The site on this target mixes greasy surface with charge, and a binder has to satisfy both at once. The target is small ribosomal subunit protein uS8 from an unclassified Chloroflexota bacterium, shown here as a sequence that may be only one domain. Its strands and loops present Ile115, Val122, Leu133, Leu136, Tyr165 and Trp167 beside the charged Arg113, Arg125, Glu128 and Arg131, with backbone groups open to hydrogen bonding. Every structure and every verdict on binding below is computed; nothing has been measured.

Target sequence: MTNEEQLSALSEAPPEQRGERPAPPRKPVAPKKARPKGAGAANDPVADMLTRVRNAAGARHENVTVPVSRMRVEIARILRDEGFITSYEQPSPRELVLRMKYVGKLPAVAGLRRISKPGLRVYARKSEMPRVLGGLGIAIVSTSAGLMSGRDAERKGLGGEVLAYVW

The binder is a nanobody, numbered sequentially along its chain rather than by an antibody scheme. In the starting model, CDR3 supplies most of the contacts, while Glu32 in CDR1 forms a salt bridge with the target's Arg113.

Starting binder: QVQLVESGGGSVQAGGSLRLSCAASGVTGTIELEGWFRQAPGKQREFVAAIKVSSGTTYYADSVKGRFTITRDNAKNTMYLQMDSLKPEDTAVYYCNANVMNSRLLLTLYWGQGTQVTVSS

A model of the two together, with the target as the first chain:
């Protein structure tokens, strides 16, 4: 058994990202809508969501729509709770809509970066939990107690998978 | 070991200007974000300004917008804070910081030791 096989077996998030349910089954449906030409969209729905949020902020859009999944709803919750978006809602079983937040002319979300990806997971122990821009930004971390900010994970003494940085 | 060294602090009359510098050395990763924070006596450290190194995008606290300008010389790994129209309430120790991403994609936060800015009325 090779080192790559052993490392792959240690991951709790298999290549298929089992935490994302229910995503649309696939795209046999009418117009090609929720899935733009992002090369990694099928393999990394979190990166797809973050890219859409970044693009919406840059374009000053009022809302951004992404496919529903448990992980995407949890990310939206953290973004709302940390003040990066105004609100989110699920108007249908397959759509999650985030209401973008602006302070004056500037988006509250200044930037986002996907960190842990399928095929290259990134973990932080509780002692090395990232801090973003002196506390003005956050890390979004998947812990044994669920998705939370890095600050909350550190407060709870938890390590986890570093999904993204937001600032 | 990453080191950040602030310089350019000093005393100035209200309405005057100062330019702070923050030179980074010993960087073994990628500097993603850099910022300025300040702390007045008896107060909590507060955000002043930040810059995303790759894009040059800048961010400012409301209290300094239109008066302060953050810039960066990427060749010198040096960040600057131009402070114009200074007020006595800008009196503080100014700290720079940097978020450095290591090869494991984990951000570590480094702080400088601070430089005093005093604005007299």
């Amino acid at each position: 058994m090779t080192n790559e096989e052993q490392l792959s077996a240690l991951s709790e998030a298999p290549p298929e990202q089992r935490g994302e349910r229910p995503a649309p089954p696939r795209k046999p449906v009418a117009p090609k809508k929720a899935r733009p030409k992002g090369a990694g969209a099928a393999n990394d729905p979190v990166a797809d969501m973050l890219t859409r949020v970044r693009n919406a902020a840059g374009a000053r859009h009022e809302n951004v729509t992404v496919p529903v999944s448990r992980m995407r709803v949890e990310i939206a919750r953290i973004l709302r709770d940390e003040g990066f978006i105004t609100s989110y809602e699920q108007p249908s079983p397959r759509e999650l809509v985030l209401r973008m937040k602006y302070v004056g002319k500037l988006p509250a979300v200044a930037g986002l970066r996907r960190i842990s990806k399928p095929g290259l997971r990134v973990y932080a122990r509780k002692s090395e939990m990232p801090r973003v821009l002196g506390g003005l930004g956050i890390a979004i971390v998947s812990t044994s107690a669920g998705l939370m900010s890095g600050r909350d994970a550190e407060r709870k003494g938890l390590g986890g998978e570093v999904l993204a940085y937001v600032w | 070991q990453v080191q950040l060294v602030e310089s350019g602090g000093g005393s100035v009359q209200a309405g005057g200007s100062l330019r702070l510098s923050c030179a980074a050395s010993g960087v073994t990763g990628t500097i993603e974000l850099e910022g300025w924070f300040r702390q007045a006596p008896g107060k909590q450290r507060e955000f002043v300004a930040a810059i995303k190194v790759s894009s040059g995008t800048t961010y400012y606290a409301d209290s300094v917008k239109g008066r302060f300008t953050i810039t960066r010389d990427n060749a010198k790994n040096t960040m600057y804070l131009q402070m114009d129209s200074l007020k006595p309430e800008d009196t503080a120790v100014y700290y720079c910081n940097a978020n450095v991403m290591n090869s494991r994609l984990l951000l570590t936060l480094y702080w400088g030791q601070g430089t005093q800015v005093t604005v007299s009325s």

This is the first baseline. Each step mutates the current baseline, which changes only when a variant is predicted to be better.

Step 1 is lysine 52 to arginine, in CDR2, where the lysine only grazes the target's Trp167. The mutation is computed to be neutral, and the baseline stays. Arg52 now lies against Trp167, but the pose also shifts. Both side chains are long and positively charged, which may be why little changes.

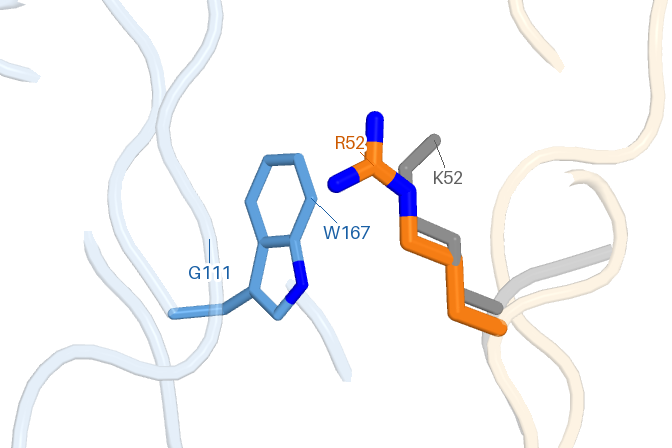
Lysine 52 to arginine, with the old side chain in gray, the new one in orange and the target's Gly111 and Trp167 in blue. Here and below, any dashes link polar atoms that lie close in one sampled model; the description keeps to bonds found in a majority of the models.

Step 2 is leucine 105 to glycine, in CDR3. The leucine packs against the target's Ile115 and Val122, and its backbone hydrogen-bonds to Tyr165. The mutation is computed to be unfavorable, so the baseline is kept. Gly105 retains the backbone bond but loses the packing; the missing hydrophobic side chain is the likely cost.

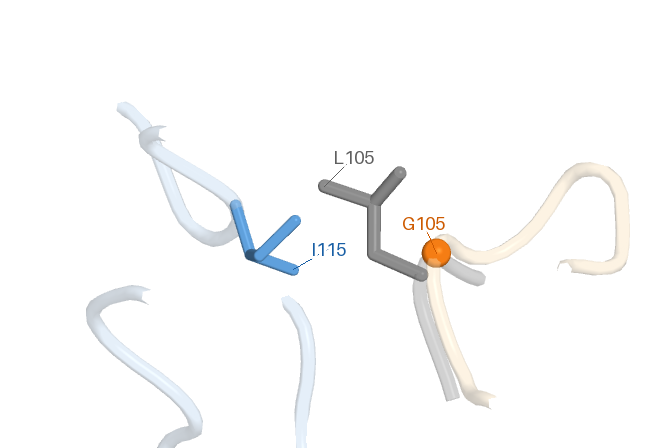
Leucine 105 to glycine, with the old binder laid onto the new pose, near the target's Ile115.

Step 3 is tyrosine 59 to lysine, in CDR2. The tyrosine packs on the target's Ala110 and hydrogen-bonds to Trp167. By the model, the variant is more likely to bind, and it becomes the baseline. Yet Lys59 makes only slight contact with Ala108, and the pose shifts. The contacts do not explain the gain.

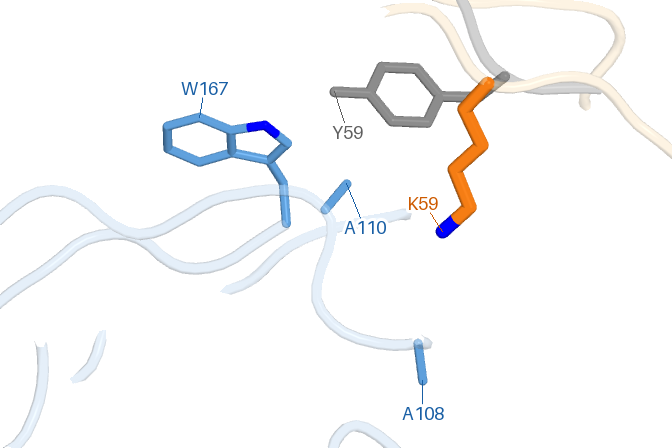
Tyrosine 59 to lysine, with the target's Ala108, Ala110 and Trp167.

Step 4 is leucine 107 to arginine, in CDR3, where the leucine packs on the target's Tyr165 and its backbone hydrogen-bonds to the same residue. The mutation is computed to be strongly unfavorable, and the baseline stands. The model finds no reliable placement for the variant. A charged side chain is probably a poor replacement for a greasy one here.

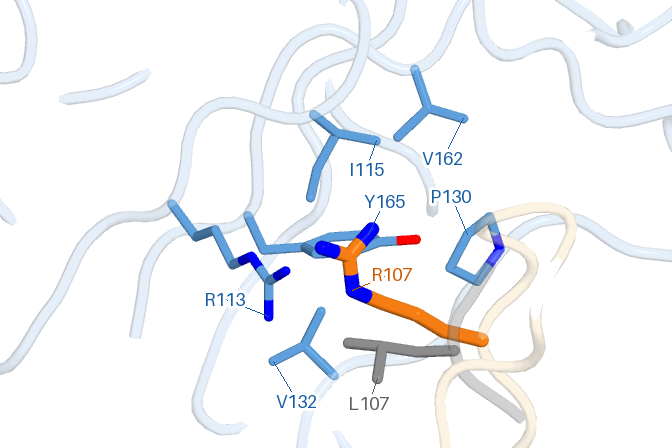
Leucine 107 to arginine, laid onto the baseline pose, with the target's Arg113, Ile115, Pro130, Val132, Val162 and Tyr165.

Step 5 pairs leucine 105 to isoleucine with leucine 107 to glycine. Leu105 packs on the target's Ile115 and Val122, Leu107 packs on Tyr165, and both backbones hydrogen-bond to Tyr165. The pair is far less likely to bind, by the model, and is dropped. No trustworthy pose emerges. Losing the side chain at 107 may matter, but the pair cannot divide the blame.

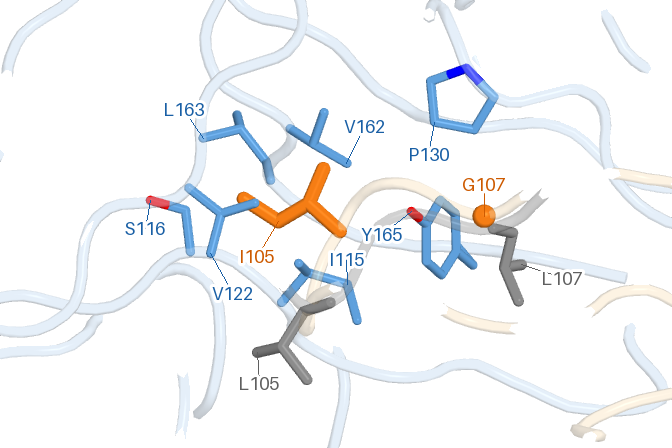
Leucine 105 to isoleucine and leucine 107 to glycine, laid onto the baseline pose, with target residues including Ile115, Val122 and Tyr165.

Step 6 is leucine 107 to proline, at the same contact with the target's Tyr165. It too is computed to be strongly unfavorable, leaving the baseline alone. Again the predicted placement cannot be trusted. Proline lacks the backbone hydrogen that other residues carry, which may disturb the bonding in this stretch.

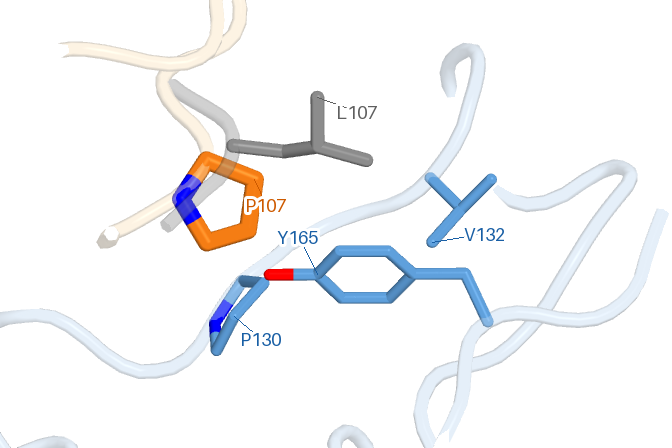
Leucine 107 to proline, laid onto the baseline pose, with the target's Pro130, Val132 and Tyr165.

Step 7 combines leucine 107 to isoleucine with leucine 109 to serine, both in CDR3. Leu107 holds Tyr165 as before, and Leu109 packs on the target's Leu133. The pair is computed to be favorable and becomes the baseline. Ile107 keeps its Tyr165 contacts, adds packing on Val132 and gains a backbone-to-backbone bond with Arg131. Ser109 rests on Arg131, and its side chain hydrogen-bonds to the backbone of Gly134. Preserved hydrophobic contact and a new polar one may both help, but their shares are unknown.

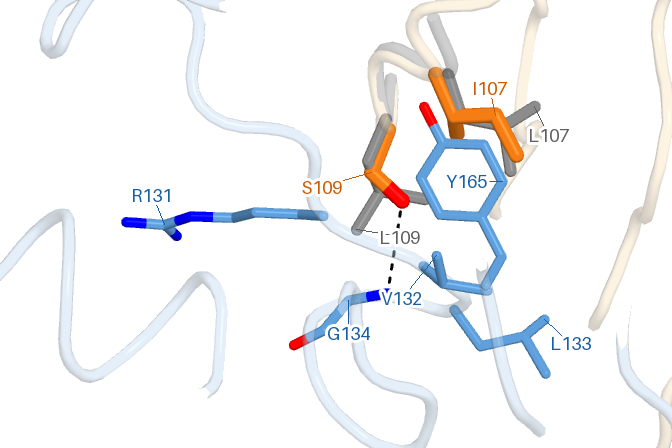
Leucine 107 to isoleucine and leucine 109 to serine, with the old binder laid onto the new pose, near the target's Arg131, Val132, Leu133, Gly134 and Tyr165.

Step 8 is leucine 106 to tyrosine, in CDR3, where the leucine packs on the target's Ala124 and Glu128. The variant is much less likely to bind, by the model, so the baseline remains. Its pose is unresolved. The larger, partly polar ring may not fit where leucine does.

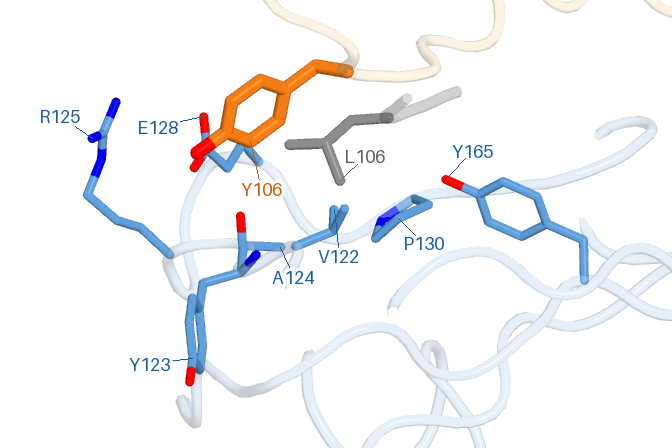
Leucine 106 to tyrosine, laid onto the baseline pose, with target residues including Val122, Ala124 and Glu128.

Step 9 pairs lysine 59 to glutamine with arginine 104 to serine. Lys59 has no lasting contact. Arg104, in CDR3, forms a salt bridge with the target's Glu128 and hydrogen-bonds to the backbone of Tyr123, despite sitting near the like-charged Arg125. The pair is computed to be strongly unfavorable and is not adopted. Gln59 brushes Ala110 and Ser104 brushes Val122. The lost salt bridge is a likely cost, though the mutations are not separated.

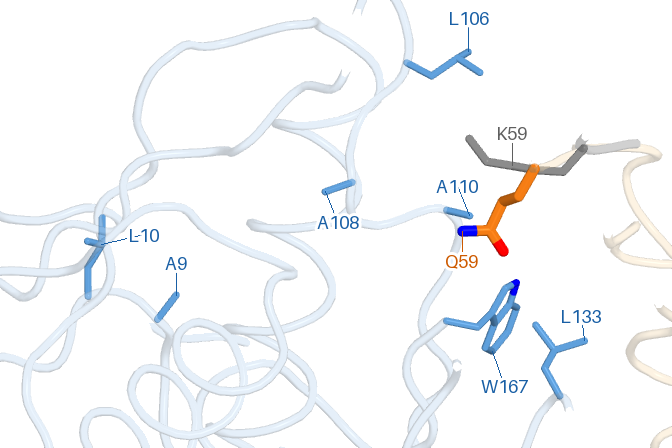
Lysine 59 to glutamine, with target residues including Ala108, Ala110 and Trp167.

Step 10 changes the same two positions: lysine 59 to threonine and arginine 104 to asparagine, starting from the same contacts. This pair is computed to be unfavorable, though less severely, and the baseline holds. Thr59 lightly meets the target's Leu106 and Ala110, while Asn104 reaches only the edge of Val122. Asparagine is polar but uncharged, so it cannot replace the salt bridge to Glu128; that may be the cost, again unisolated.

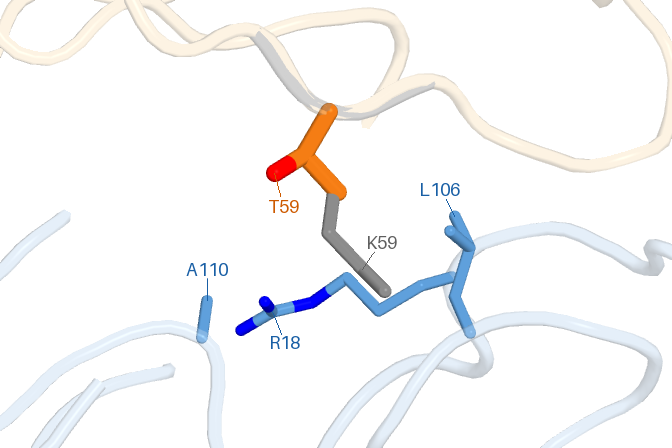
Lysine 59 to threonine, with the old binder laid onto the new pose, near the target's Arg18, Leu106 and Ala110.

Step 11 is leucine 33 to valine, in CDR1, where the leucine packs on the target's Leu133 and Trp167. The variant is less likely to bind, by the model, and the baseline is unchanged. Val33 still meets Leu133 but no longer Trp167. The smaller side chain probably covers less hydrophobic surface.

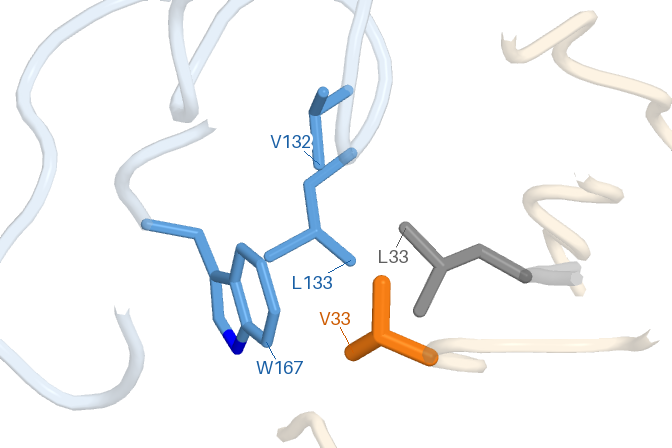
Leucine 33 to valine, with the target's Val132, Leu133 and Trp167.

Step 12 joins asparagine 99 to tyrosine with serine 109 to aspartate, both in CDR3. Asn99 packs on the target's Leu133 and hydrogen-bonds to its backbone; Ser109 touches Arg131 and the backbone of Gly134. The pair is computed to be strongly unfavorable, and the baseline survives. Tyr99 keeps both kinds of contact with Leu133, but Asp109 has no stable one. Tyrosine's bulk may contribute, since contacts elsewhere are lost too, but neither mutation can be singled out.

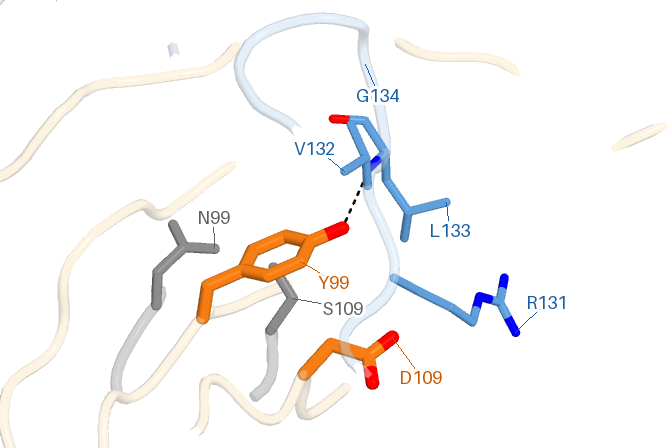
Asparagine 99 to tyrosine and serine 109 to aspartate, with the target's Arg131, Val132, Leu133 and Gly134.

Step 13 is leucine 106 to phenylalanine, at the contact with the target's Ala124 and Glu128. It is computed to be strongly unfavorable, so leucine stays in the baseline. No dependable pose is found. Phenylalanine is hydrophobic, so size or ring shape is a likelier problem than polarity.

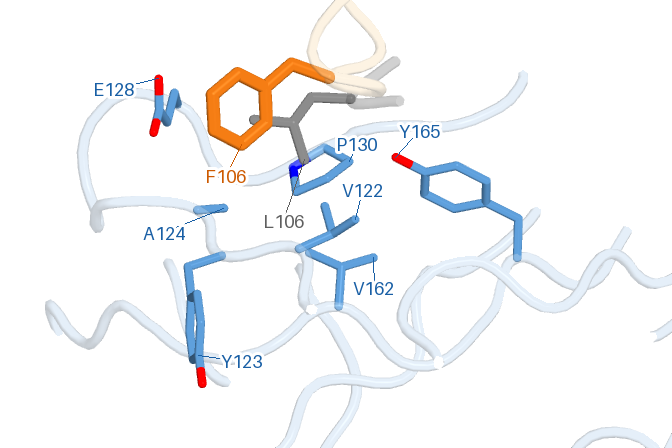
Leucine 106 to phenylalanine, laid onto the baseline pose, with target residues including Val122, Ala124 and Glu128.

Step 14 pairs asparagine 97 to glycine with arginine 104 to isoleucine, both in CDR3. Asn97 lightly touches the target's Leu133 and Gly134; Arg104 holds Glu128 and the backbone of Tyr123. The pair is far less likely to bind, by the model, and the baseline stands. The model gives no usable pose. Isoleucine cannot form a salt bridge with Glu128, a plausible but unisolated cause.

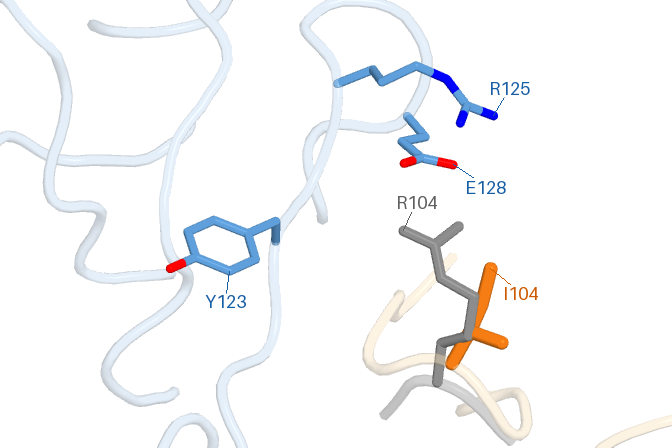
Arginine 104 to isoleucine, laid onto the baseline pose, with the target's Tyr123, Arg125 and Glu128.

Step 15 is lysine 59 to glutamate, in CDR2, where the lysine has no steady partner. The mutation is computed to be unfavorable, and lysine remains in the baseline. Glu59 packs on the target's Gln6 but sits near Glu5, where like charges probably repel.

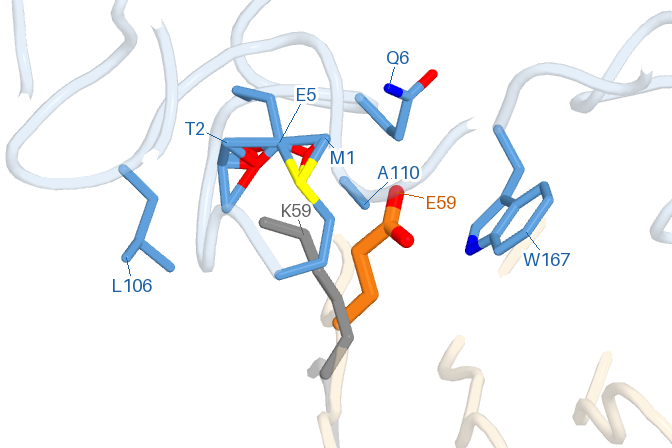
Lysine 59 to glutamate, with target residues including Glu5, Gln6 and Trp167.

Step 16 is isoleucine 107 to glycine. The isoleucine packs on the target's Val132 and Tyr165, and its backbone bonds to Arg131 and Tyr165. The variant is much less likely to bind, by the model, and is set aside. Its placement is uncertain. Removing the hydrophobic side chain is the likely cost, this time with no companion mutation.

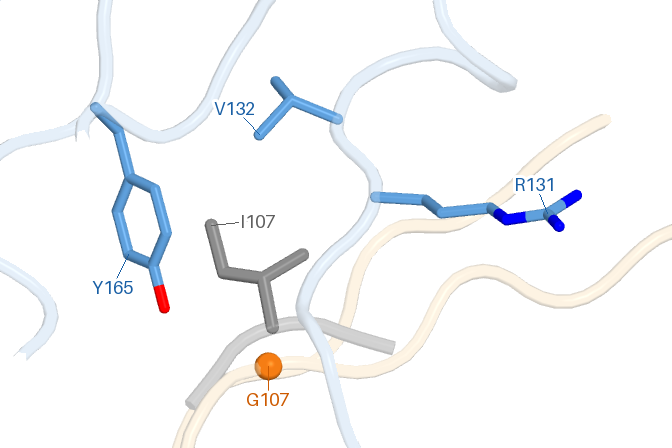
Isoleucine 107 to glycine, laid onto the baseline pose, with the target's Arg131, Val132 and Tyr165.

Step 17 is serine 109 to tyrosine, where the serine touches the target's Arg131 and the backbone of Gly134. It is computed to be strongly unfavorable, and the baseline keeps serine. The model cannot place the variant with confidence. Tyrosine may simply be too bulky.

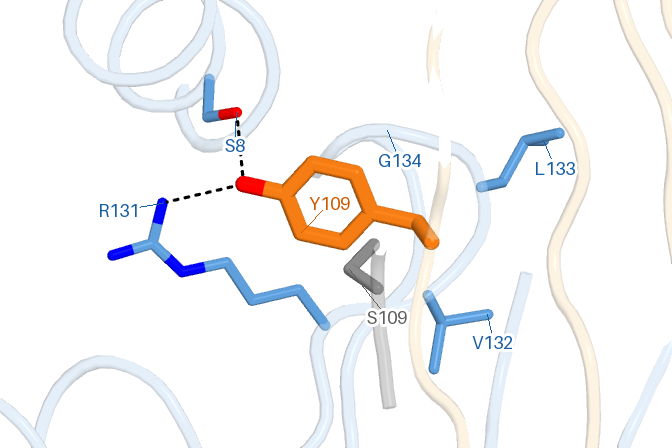
Serine 109 to tyrosine, with the target's Ser8, Arg131, Val132, Leu133 and Gly134.

Step 18 is serine 109 to glutamate, at the same contacts with Arg131 and Gly134. The mutation is computed to be favorable and becomes the baseline. Glu109 still packs on Arg131, and its side chain hydrogen-bonds to the backbones of Leu133 and Gly134. Phe37 and Ala50 gain contacts with Gly134 and Leu133 respectively, although Ile107 loses its bond to Arg131. A negative charge beside Arg131 plausibly helps.

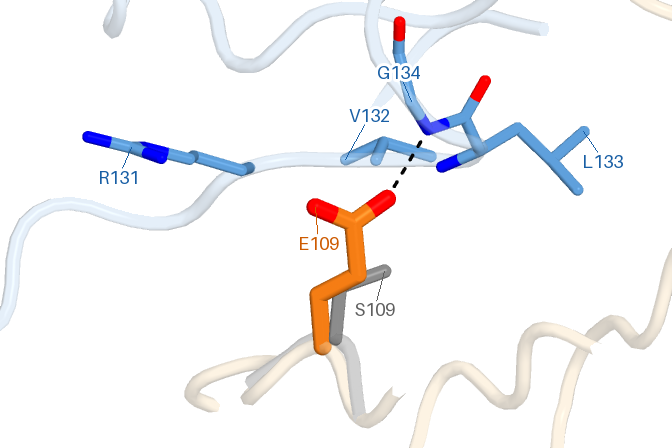
Serine 109 to glutamate, with the target's Arg131, Val132, Leu133 and Gly134.

The best design overall is this last baseline. It carries lysine 59, isoleucine 107 and glutamate 109, and is predicted to be a far better binder than the start.

Final binder: QVQLVESGGGSVQAGGSLRLSCAASGVTGTIELEGWFRQAPGKQREFVAAIKVSSGTTKYADSVKGRFTITRDNAKNTMYLQMDSLKPEDTAVYYCNANVMNSRLLITEYWGQGTQVTVSS

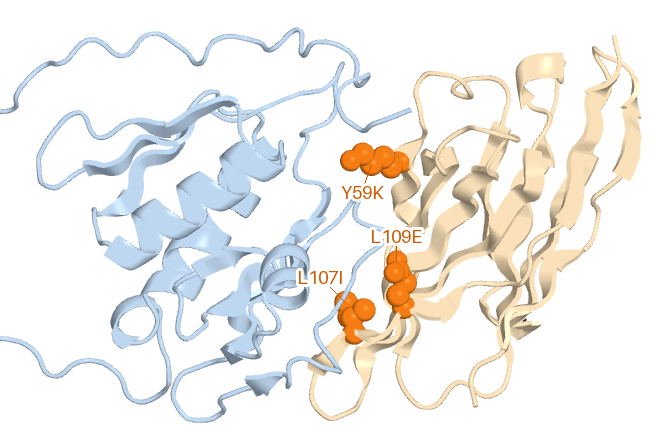
The whole final complex, with the target in pale blue, the binder in pale orange and the side chains that differ from the start as orange spheres.

For this target, the predictions favor a CDR3 that keeps compact hydrophobic side chains at its center. Leucine suits 105, where glycine is worse, and 106, where both tyrosine and phenylalanine fail badly. Position 107 wants an aliphatic side chain against Tyr165: arginine, proline and glycine all fare far worse, while isoleucine is favored only in company with serine 109. In CDR1, leucine 33 is preferred to valine, which loses Trp167.

Charge matters around this core. Arginine 104 pairs with the target's Glu128, and every variant without it scores worse, though always with a second mutation. At 109, glutamate is preferred to serine beside Arg131, and tyrosine should be avoided; aspartate looks poor, but was tried only alongside tyrosine 99. At 59, lysine is preferred to tyrosine for unclear reasons, and to glutamate, which meets the acidic Glu5. At 52, lysine and arginine are equivalent. Asparagines 97 and 99 are best kept for now, since their replacements were tested only in pairs.